Designing a nanobody against RegX3

How can a nanobody cover greasy side chains while satisfying the polar groups among them? That is the problem posed by this site on RegX3, a sensory transduction protein from Actinomycetota, where leucine, isoleucine, phenylalanine and methionine mix with charged residues across helices, strands and loops.

Target sequence: MNGDTITLPLKEFDLLEYLMRNSGRVLTRGQLIDRVWGADYVGDTKTLDVHVKRLRSKIEADPANPVHLVTVRGLGYKLEG

Starting nanobody: EVQLVESGGGVVQPGGSLRLSCAASGSTEGFFFMYWYRQAAGIERELIATILHLGEGHYVDSVKGRFTISRDNSENTMYLQMNSLRAEDTGLYYCAALEFGNFKIAMYWGQGTLVTVSS

Computed backbone of the complex, before any changes:
């Protein structure tokens, strides 16, 4: 069915937008937290990982084997271009 | 409005080749992710290939080395070159595209183009 839409919560939308604007580049965990939650964010940084998991469930054909939103171990995440 | 239109399907013998096209129109944001799926009779659609906006292709194992996905952003068209076709490749081939914007993601599908591989 054409035009099936999924509404993204604000943080998921902001996260995906930032990743898309930097497609092909690794964004560090710090860069992602600062951009999406703010440079003065003091909460649990695992919130990033939760939001990445939620995005994968929406944009990956197989979220367990992502091809778009990939982890770069020790650094952060990248949206493959 | 967004439309995806596949073409290039047909009847071919095993070992033959076909080239599918997917012409996309109507998107104001552009399509970031594009895909080819196929559906054999009585089976759910399966993803077979994905192309990223920089042109890198990803494939499932069953078509890897035989199929090549490509994209011409200036013509807003995606292609699937299918070589060394086998009977199990028979099915409806759908293109799909993901659009992002306005706090939404939207998936669009074409109508499908039939590929029949028979001896």
């Amino acid at each position: 069915m054409n035009g099936d839409t999924i509404t993204l919560p604000l943080k998921e939308f902001d996260l995906l937008e930032y990743l898309m604007r930097n497609s092909g580049r690794v964004l560090t965990r710090g860069q992602l937290i600062d951009r999406v939650w703010g440079a003065d964010y003091v909460g649990d940084t695992k919130t990033l990982d939760v939001h990445v998991k939620r995005l994968r469930s929406k944009i990956e054909a197989d979220p367990a084997n992502p091809v778009h939103l990939v982890t770069v171990r020790g650094l952060g995440y990248k949206l493959e271009g | 409005e967004v439309q995806l239109v596949e073409s290039g399907g047909g009847v071919v013998q095993p070992g033959g080749s076909l080239r599918l096209s997917c012409a996309a129109s109507g998107s104001t944001e552009g399509f970031f992710f594009m895909y080819w799926y196929r559906q054999a009779a009585g089976i759910e659609r399966e993803l077979i290939a994905t192309i990223l906006h920089l042109g890198e292709g990803h494939y499932v194992d069953s078509v890897k080395g035989r199929f090549t996905i490509s994209r011409d952003n200036s013509e807003n068209t995606m292609y699937l070159q299918m070589n060394s076709l086998r009977a199990e490749d028979t099915g409806l081939y759908y293109c799909a595209a993901l659009e992002f914007g306005n706090f939404k993601i939207a998936m669009y599908w074409g109508q499908g183009t039939l590929v029949t591989v028979s001896s």

Nothing here is measured: all structures and outcomes come from computational prediction. Each mutant is compared with the reference, the best design so far, which at first is the starting nanobody. Numbering runs sequentially along each chain, not by an antibody scheme. Residues belong to the nanobody unless marked as the target's, and CDR1, CDR2 and CDR3 are its binding loops.

1. Q: What does G101F/K104R do in CDR3, when the starting design has no reliable pose from which to read contacts? A: The mutant scores about level with the reference and is set aside. R104 rests against target T5, but the new ring at F101 finds no steady partner.

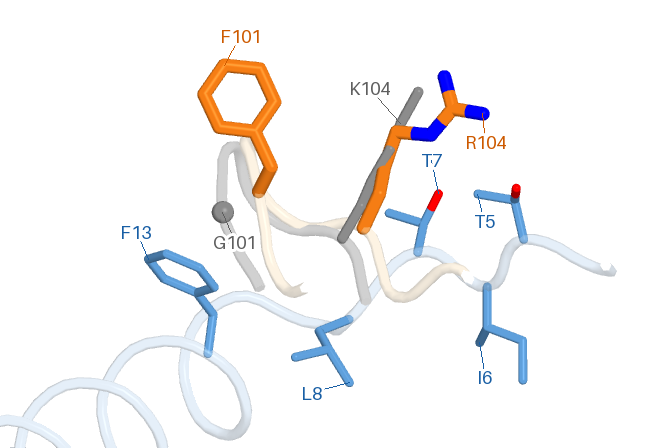
G101F/K104R is shown near target T5, I6, T7, L8 and F13, with old side chains gray, new ones orange and target residues blue. The close-ups each come from a single predicted structure, whose polar contacts are dashed; the text counts only contacts that most of the models share.

2. Q: What about L52S/M107K, which puts polar side chains at CDR2 and CDR3 positions with no known contacts? A: There is essentially no change, and the reference stays. The nanobody's placement remains uncertain, so contacts offer no explanation.

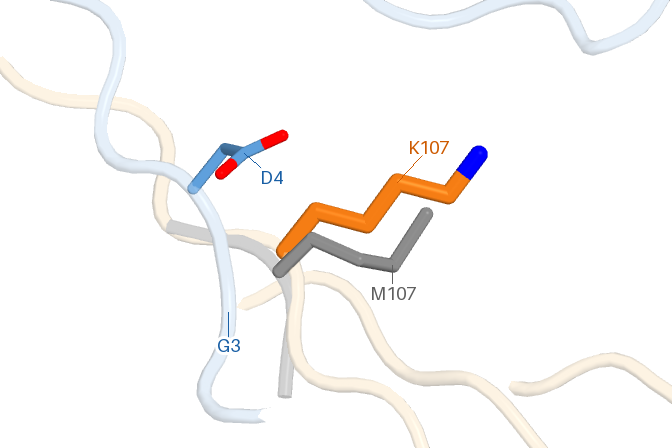
M107K is shown with target G3 and D4.

3. Q: How does L54Y/I105Q fare, adding a ring in CDR2 and an amide in CDR3, again without known contacts? A: It scores below the reference and is dropped. No dependable pose emerges to show which mutation is responsible.

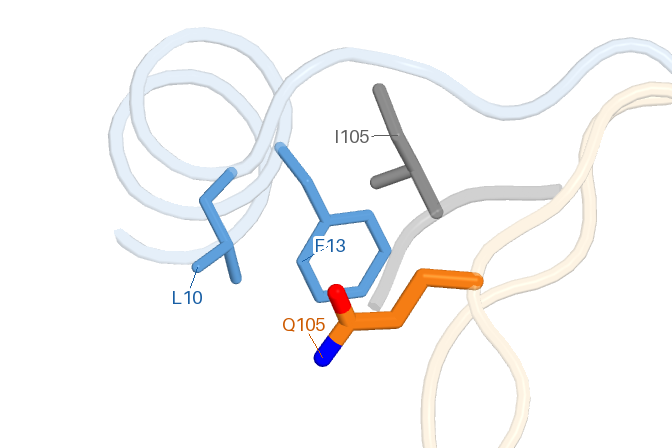
I105Q appears with target L10 and F13, the old binder laid onto the new pose.

4. Q: What follows from F32I/L52I, which places isoleucines in CDR1 and CDR2 of the same unsettled design? A: The scores are about even, so neither mutation is kept. I32 does lie against target M20, and I52 against target L79 and G81.

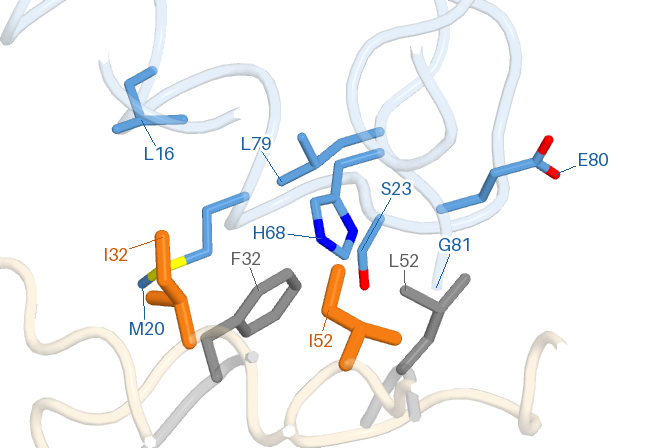
F32I/L52I is shown with target residues including M20, H68, L79 and G81.

5. Q: What does I105L/A106S do at neighbouring CDR3 positions that have no established partners? A: It scores above the starting design and becomes the reference. L105 makes a backbone hydrogen bond with target I6 and touches target L8, while S106 hydrogen-bonds to target T5. CDR3 appears to pair with a target strand, though neither mutation can be credited separately.

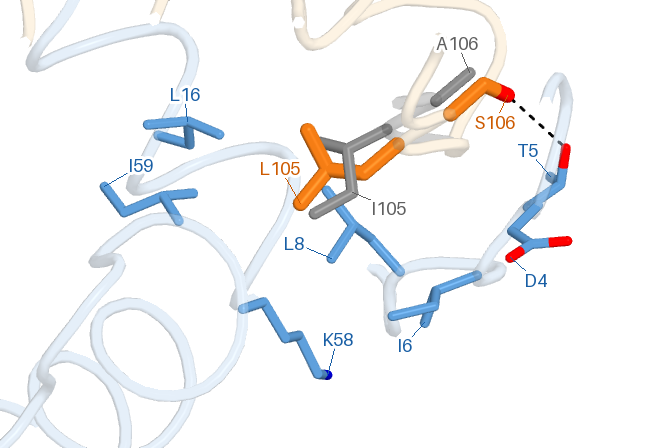
I105L/A106S appears with target residues including T5, I6 and L8.

6. Q: In CDR3, F100 sits among target L8, F13, L16, E17 and M20, and S106 bonds to target T5; what comes of F100W/S106G? A: The mutant falls below the reference. Its pose is uncertain, but tryptophan may crowd the pocket, and glycine gives up the serine hydroxyl.

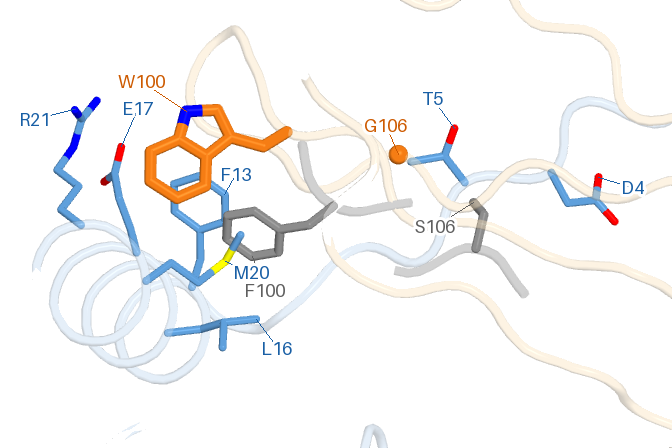
F100W/S106G is shown with target residues including T5, F13, L16 and M20.

7. Q: Y35 in CDR1 hydrogen-bonds to the backbone of target I59; how does Y35I compare? A: It scores far below the reference. This mutation alone leaves no reliable pose. Isoleucine lacks tyrosine's reach and hydroxyl, which suggests that the bond helps position the nanobody.

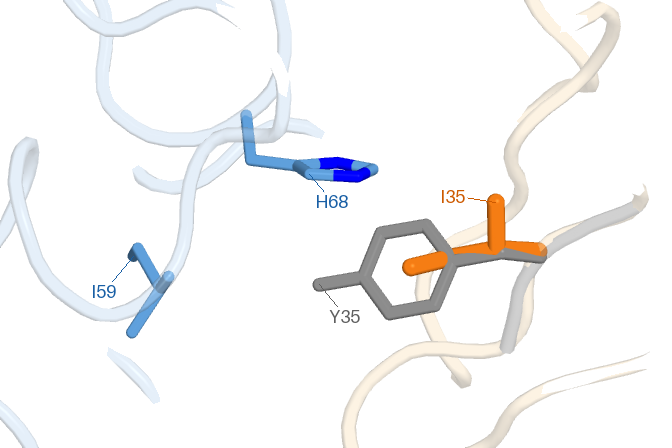
Y35I appears with target I59 and H68, the mutant laid onto the earlier design's pose.

8. Q: H58 in CDR2 touches target V67 and E80, and F100 occupies the pocket beside target F13; what does H58F/F100W do? A: This pair scores below the reference, with no settled placement. Both mutants carrying tryptophan at 100 lose ground, hinting at excess bulk, but each also carries another mutation.

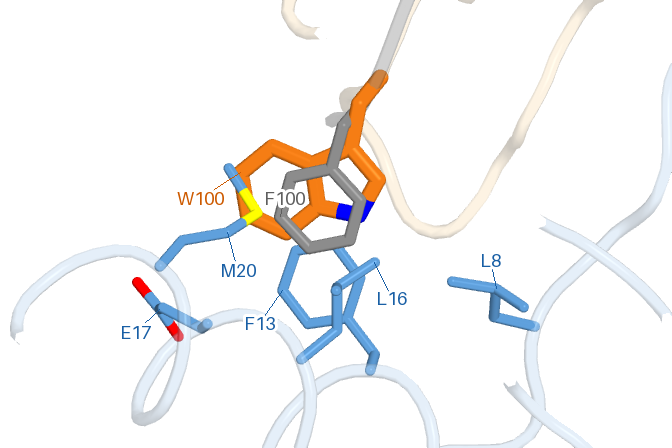
F100W is shown with target L8, F13, L16, E17 and M20.

9. Q: F33 in CDR1 lies against target I59, H68 and L79; what happens when F33Y adds a hydroxyl? A: The score drops below the reference, and the pose becomes doubtful. Burying a polar group without a partner in this largely nonpolar patch is a plausible cost.

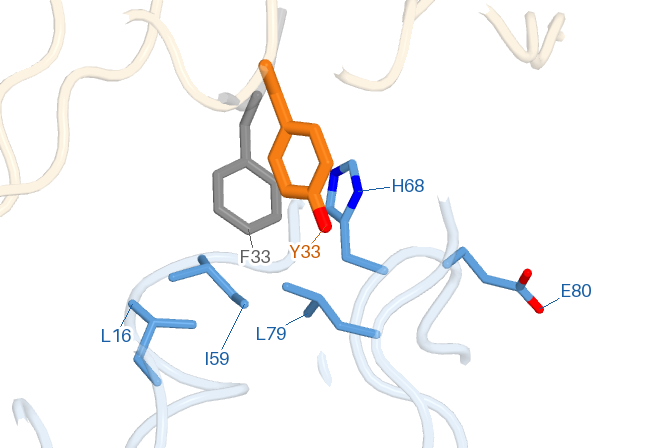
F33Y appears with target L16, I59, H68, L79 and E80.

10. Q: In CDR3, K104 touches target T5 and Y108 touches target G3; how does K104H/Y108L fare? A: It comes in below the reference and cannot be placed reliably. Histidine may not match lysine's reach, or leucine may cover the target glycine less well than a flat ring.

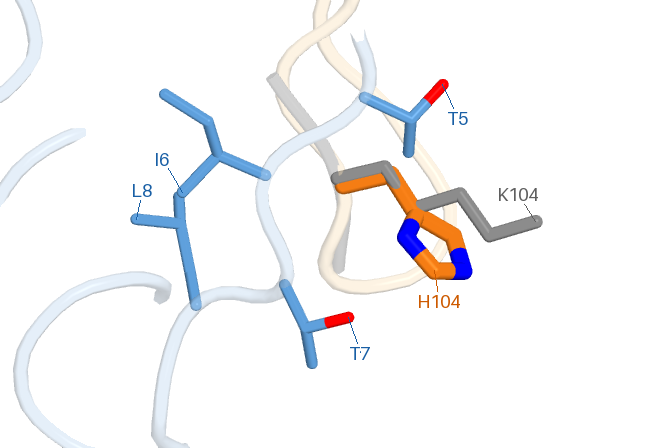
K104H is shown with target T5, I6, T7 and L8.

11. Q: What about L105F/S106D, which replaces the CDR3 residues engaging target T5, I6 and L8? A: The reference scores above this mutant. With no trustworthy pose, the cause is conjecture: a bulkier ring could disturb the strand pairing, or aspartate could be repelled by target D4.

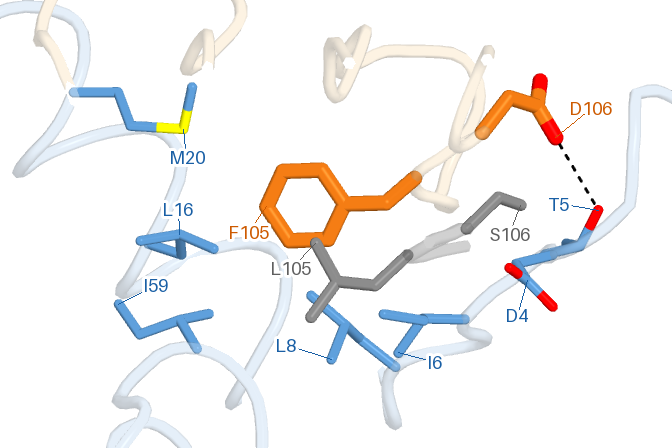
L105F/S106D appears with target residues including D4, T5, I6 and L8.

12. Q: Y35 bonds to target I59, while F103 in CDR3 pairs backbones with target L8 and touches target L10 and F13; what does Y35V/F103L do? A: It lands far below the reference, with no clear pose. The result resembles Y35I, so losing the tyrosine may suffice, and the effect of F103L remains unknown.

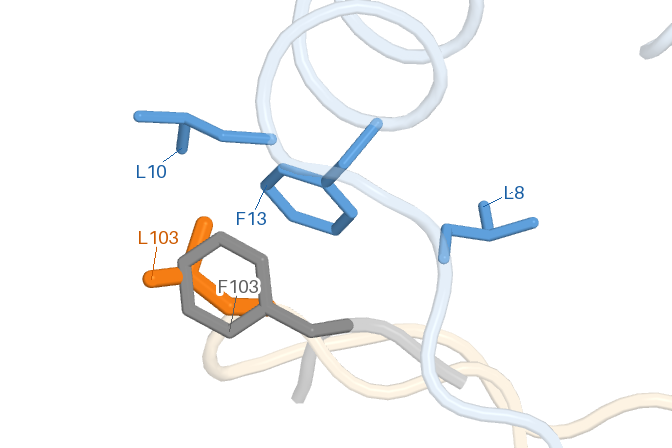
F103L is shown with target L8, L10 and F13.

13. Q: I51 in CDR2 has no lasting contact with the target; what does shortening it with I51V do? A: The mutant scores above the reference and replaces it. V51 only grazes target H68. Elsewhere, F32 gains contact with target S23, F33 with target M20 and H53 with target G81, while L52 leaves target L79 and G81. The benefit is probably indirect, through a shift in how the loops sit.

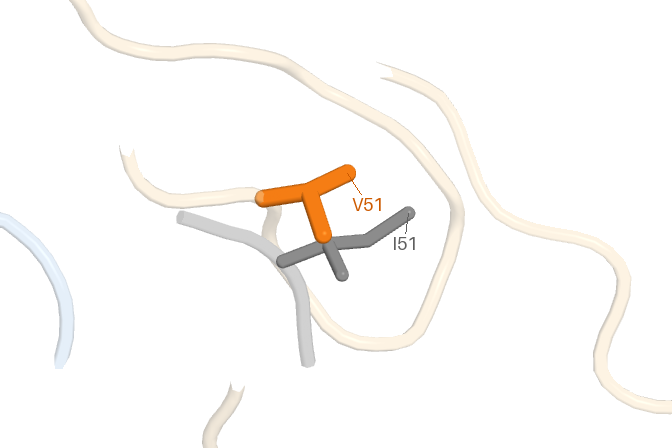
I51V is shown with no target residue close enough to draw.

14. Q: In CDR2, L52 now touches target H68 and E80, and H53 touches target G81; how does L52I/H53F compare? A: It scores far above the reference and is carried forward. I52 keeps the leucine's partners and adds packing and a backbone hydrogen bond with target G81, while F53 has no steady contact. G57 also gains a backbone bond to target G81 as L54 loses its own. T50 settles against target H68, F33 trades target M20 for target L16, and F32 leaves target S23. A better-seated CDR2 seems likely, but L52I cannot take sole credit: it is never tested alone, and with F32I it leaves the starting score about unchanged.

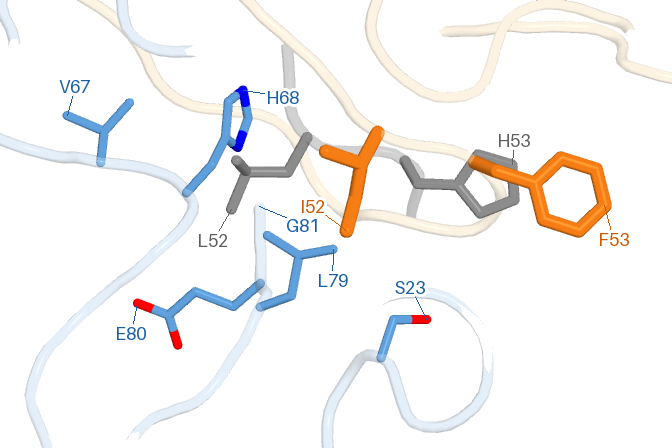
L52I/H53F appears with target residues including H68, E80 and G81.

15. Q: In CDR3, L98 rests on target I59 and F100 spans target L8, F13, L16, E17 and M20; what follows from L98W/F100L? A: The score falls far below the reference. W98 reaches target I6 and hydrogen-bonds to the backbone of target K58, but L100 retains only target F13, L16 and M20, and S106 stops packing against target T5. Leucine may underfill the pocket, or tryptophan may displace the loop.

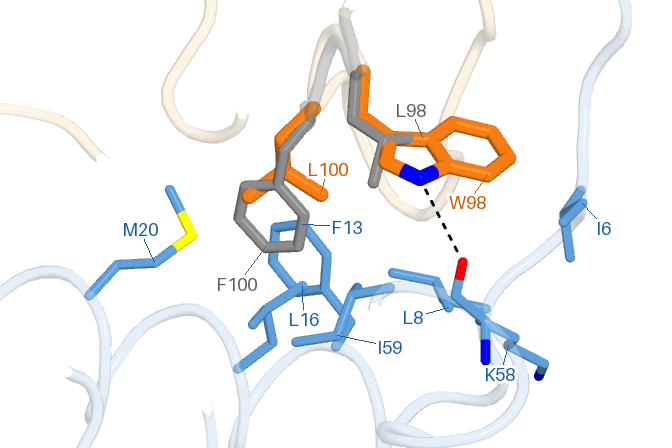
L98W/F100L is shown with target residues including I6, F13, M20 and K58.

16. Q: K104 in CDR3 leans on target T5; what happens when K104G removes its side chain? A: This mutant scores far below the reference. G104 merely brushes target I6, L8 and F13. F103 loses its backbone bond with target L8 and its contact with target F13, and S106 no longer packs against target T5. Glycine's flexibility probably loosens the paired strand.

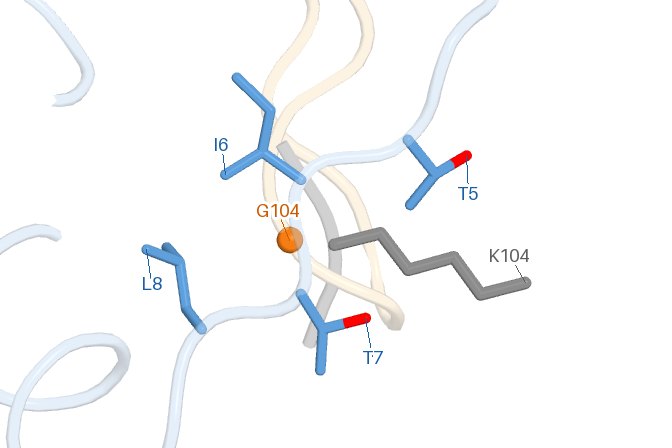
K104G appears with target T5, I6, T7 and L8.

The best design overall is mutant 14, which carries I51V/L52I/H53F/I105L/A106S. It scores far above the start, and its interface is predicted with confidence.

Final nanobody: EVQLVESGGGVVQPGGSLRLSCAASGSTEGFFFMYWYRQAAGIERELIATVIFLGEGHYVDSVKGRFTISRDNSENTMYLQMNSLRAEDTGLYYCAALEFGNFKLSMYWGQGTLVTVSS

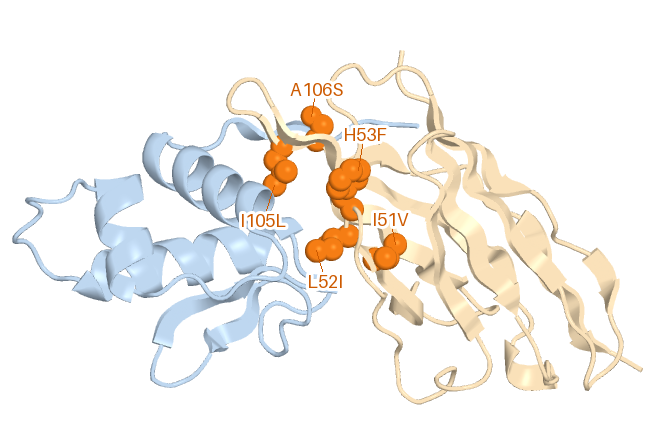
The whole final complex shows the target in pale blue and the binder in pale orange, with side chains that differ from the start as orange spheres.

For this target, the predictions favor a CDR3 that lies along the target strand, with backbone bonds from F103, L105 and M107 to target L8, I6 and D4, respectively. They favor leucine at 105 together with serine at 106, and a long side chain such as lysine at 104 against target T5. Phenylalanine suits the nonpolar patches at both 100 and 33, while tyrosine at 35 reaches the backbone of target I59. In CDR2, the preferred combination is V51, I52 and F53, with T50 bonding to target H68 and the backbones of I52 and G57 holding target G81.

The clearest things to avoid are a short aliphatic residue at 35, glycine at 104 and a ring hydroxyl at 33. The predictions also disfavor resizing F100, or combining extra bulk at 105 with an acid at 106, although that evidence comes only from paired mutations.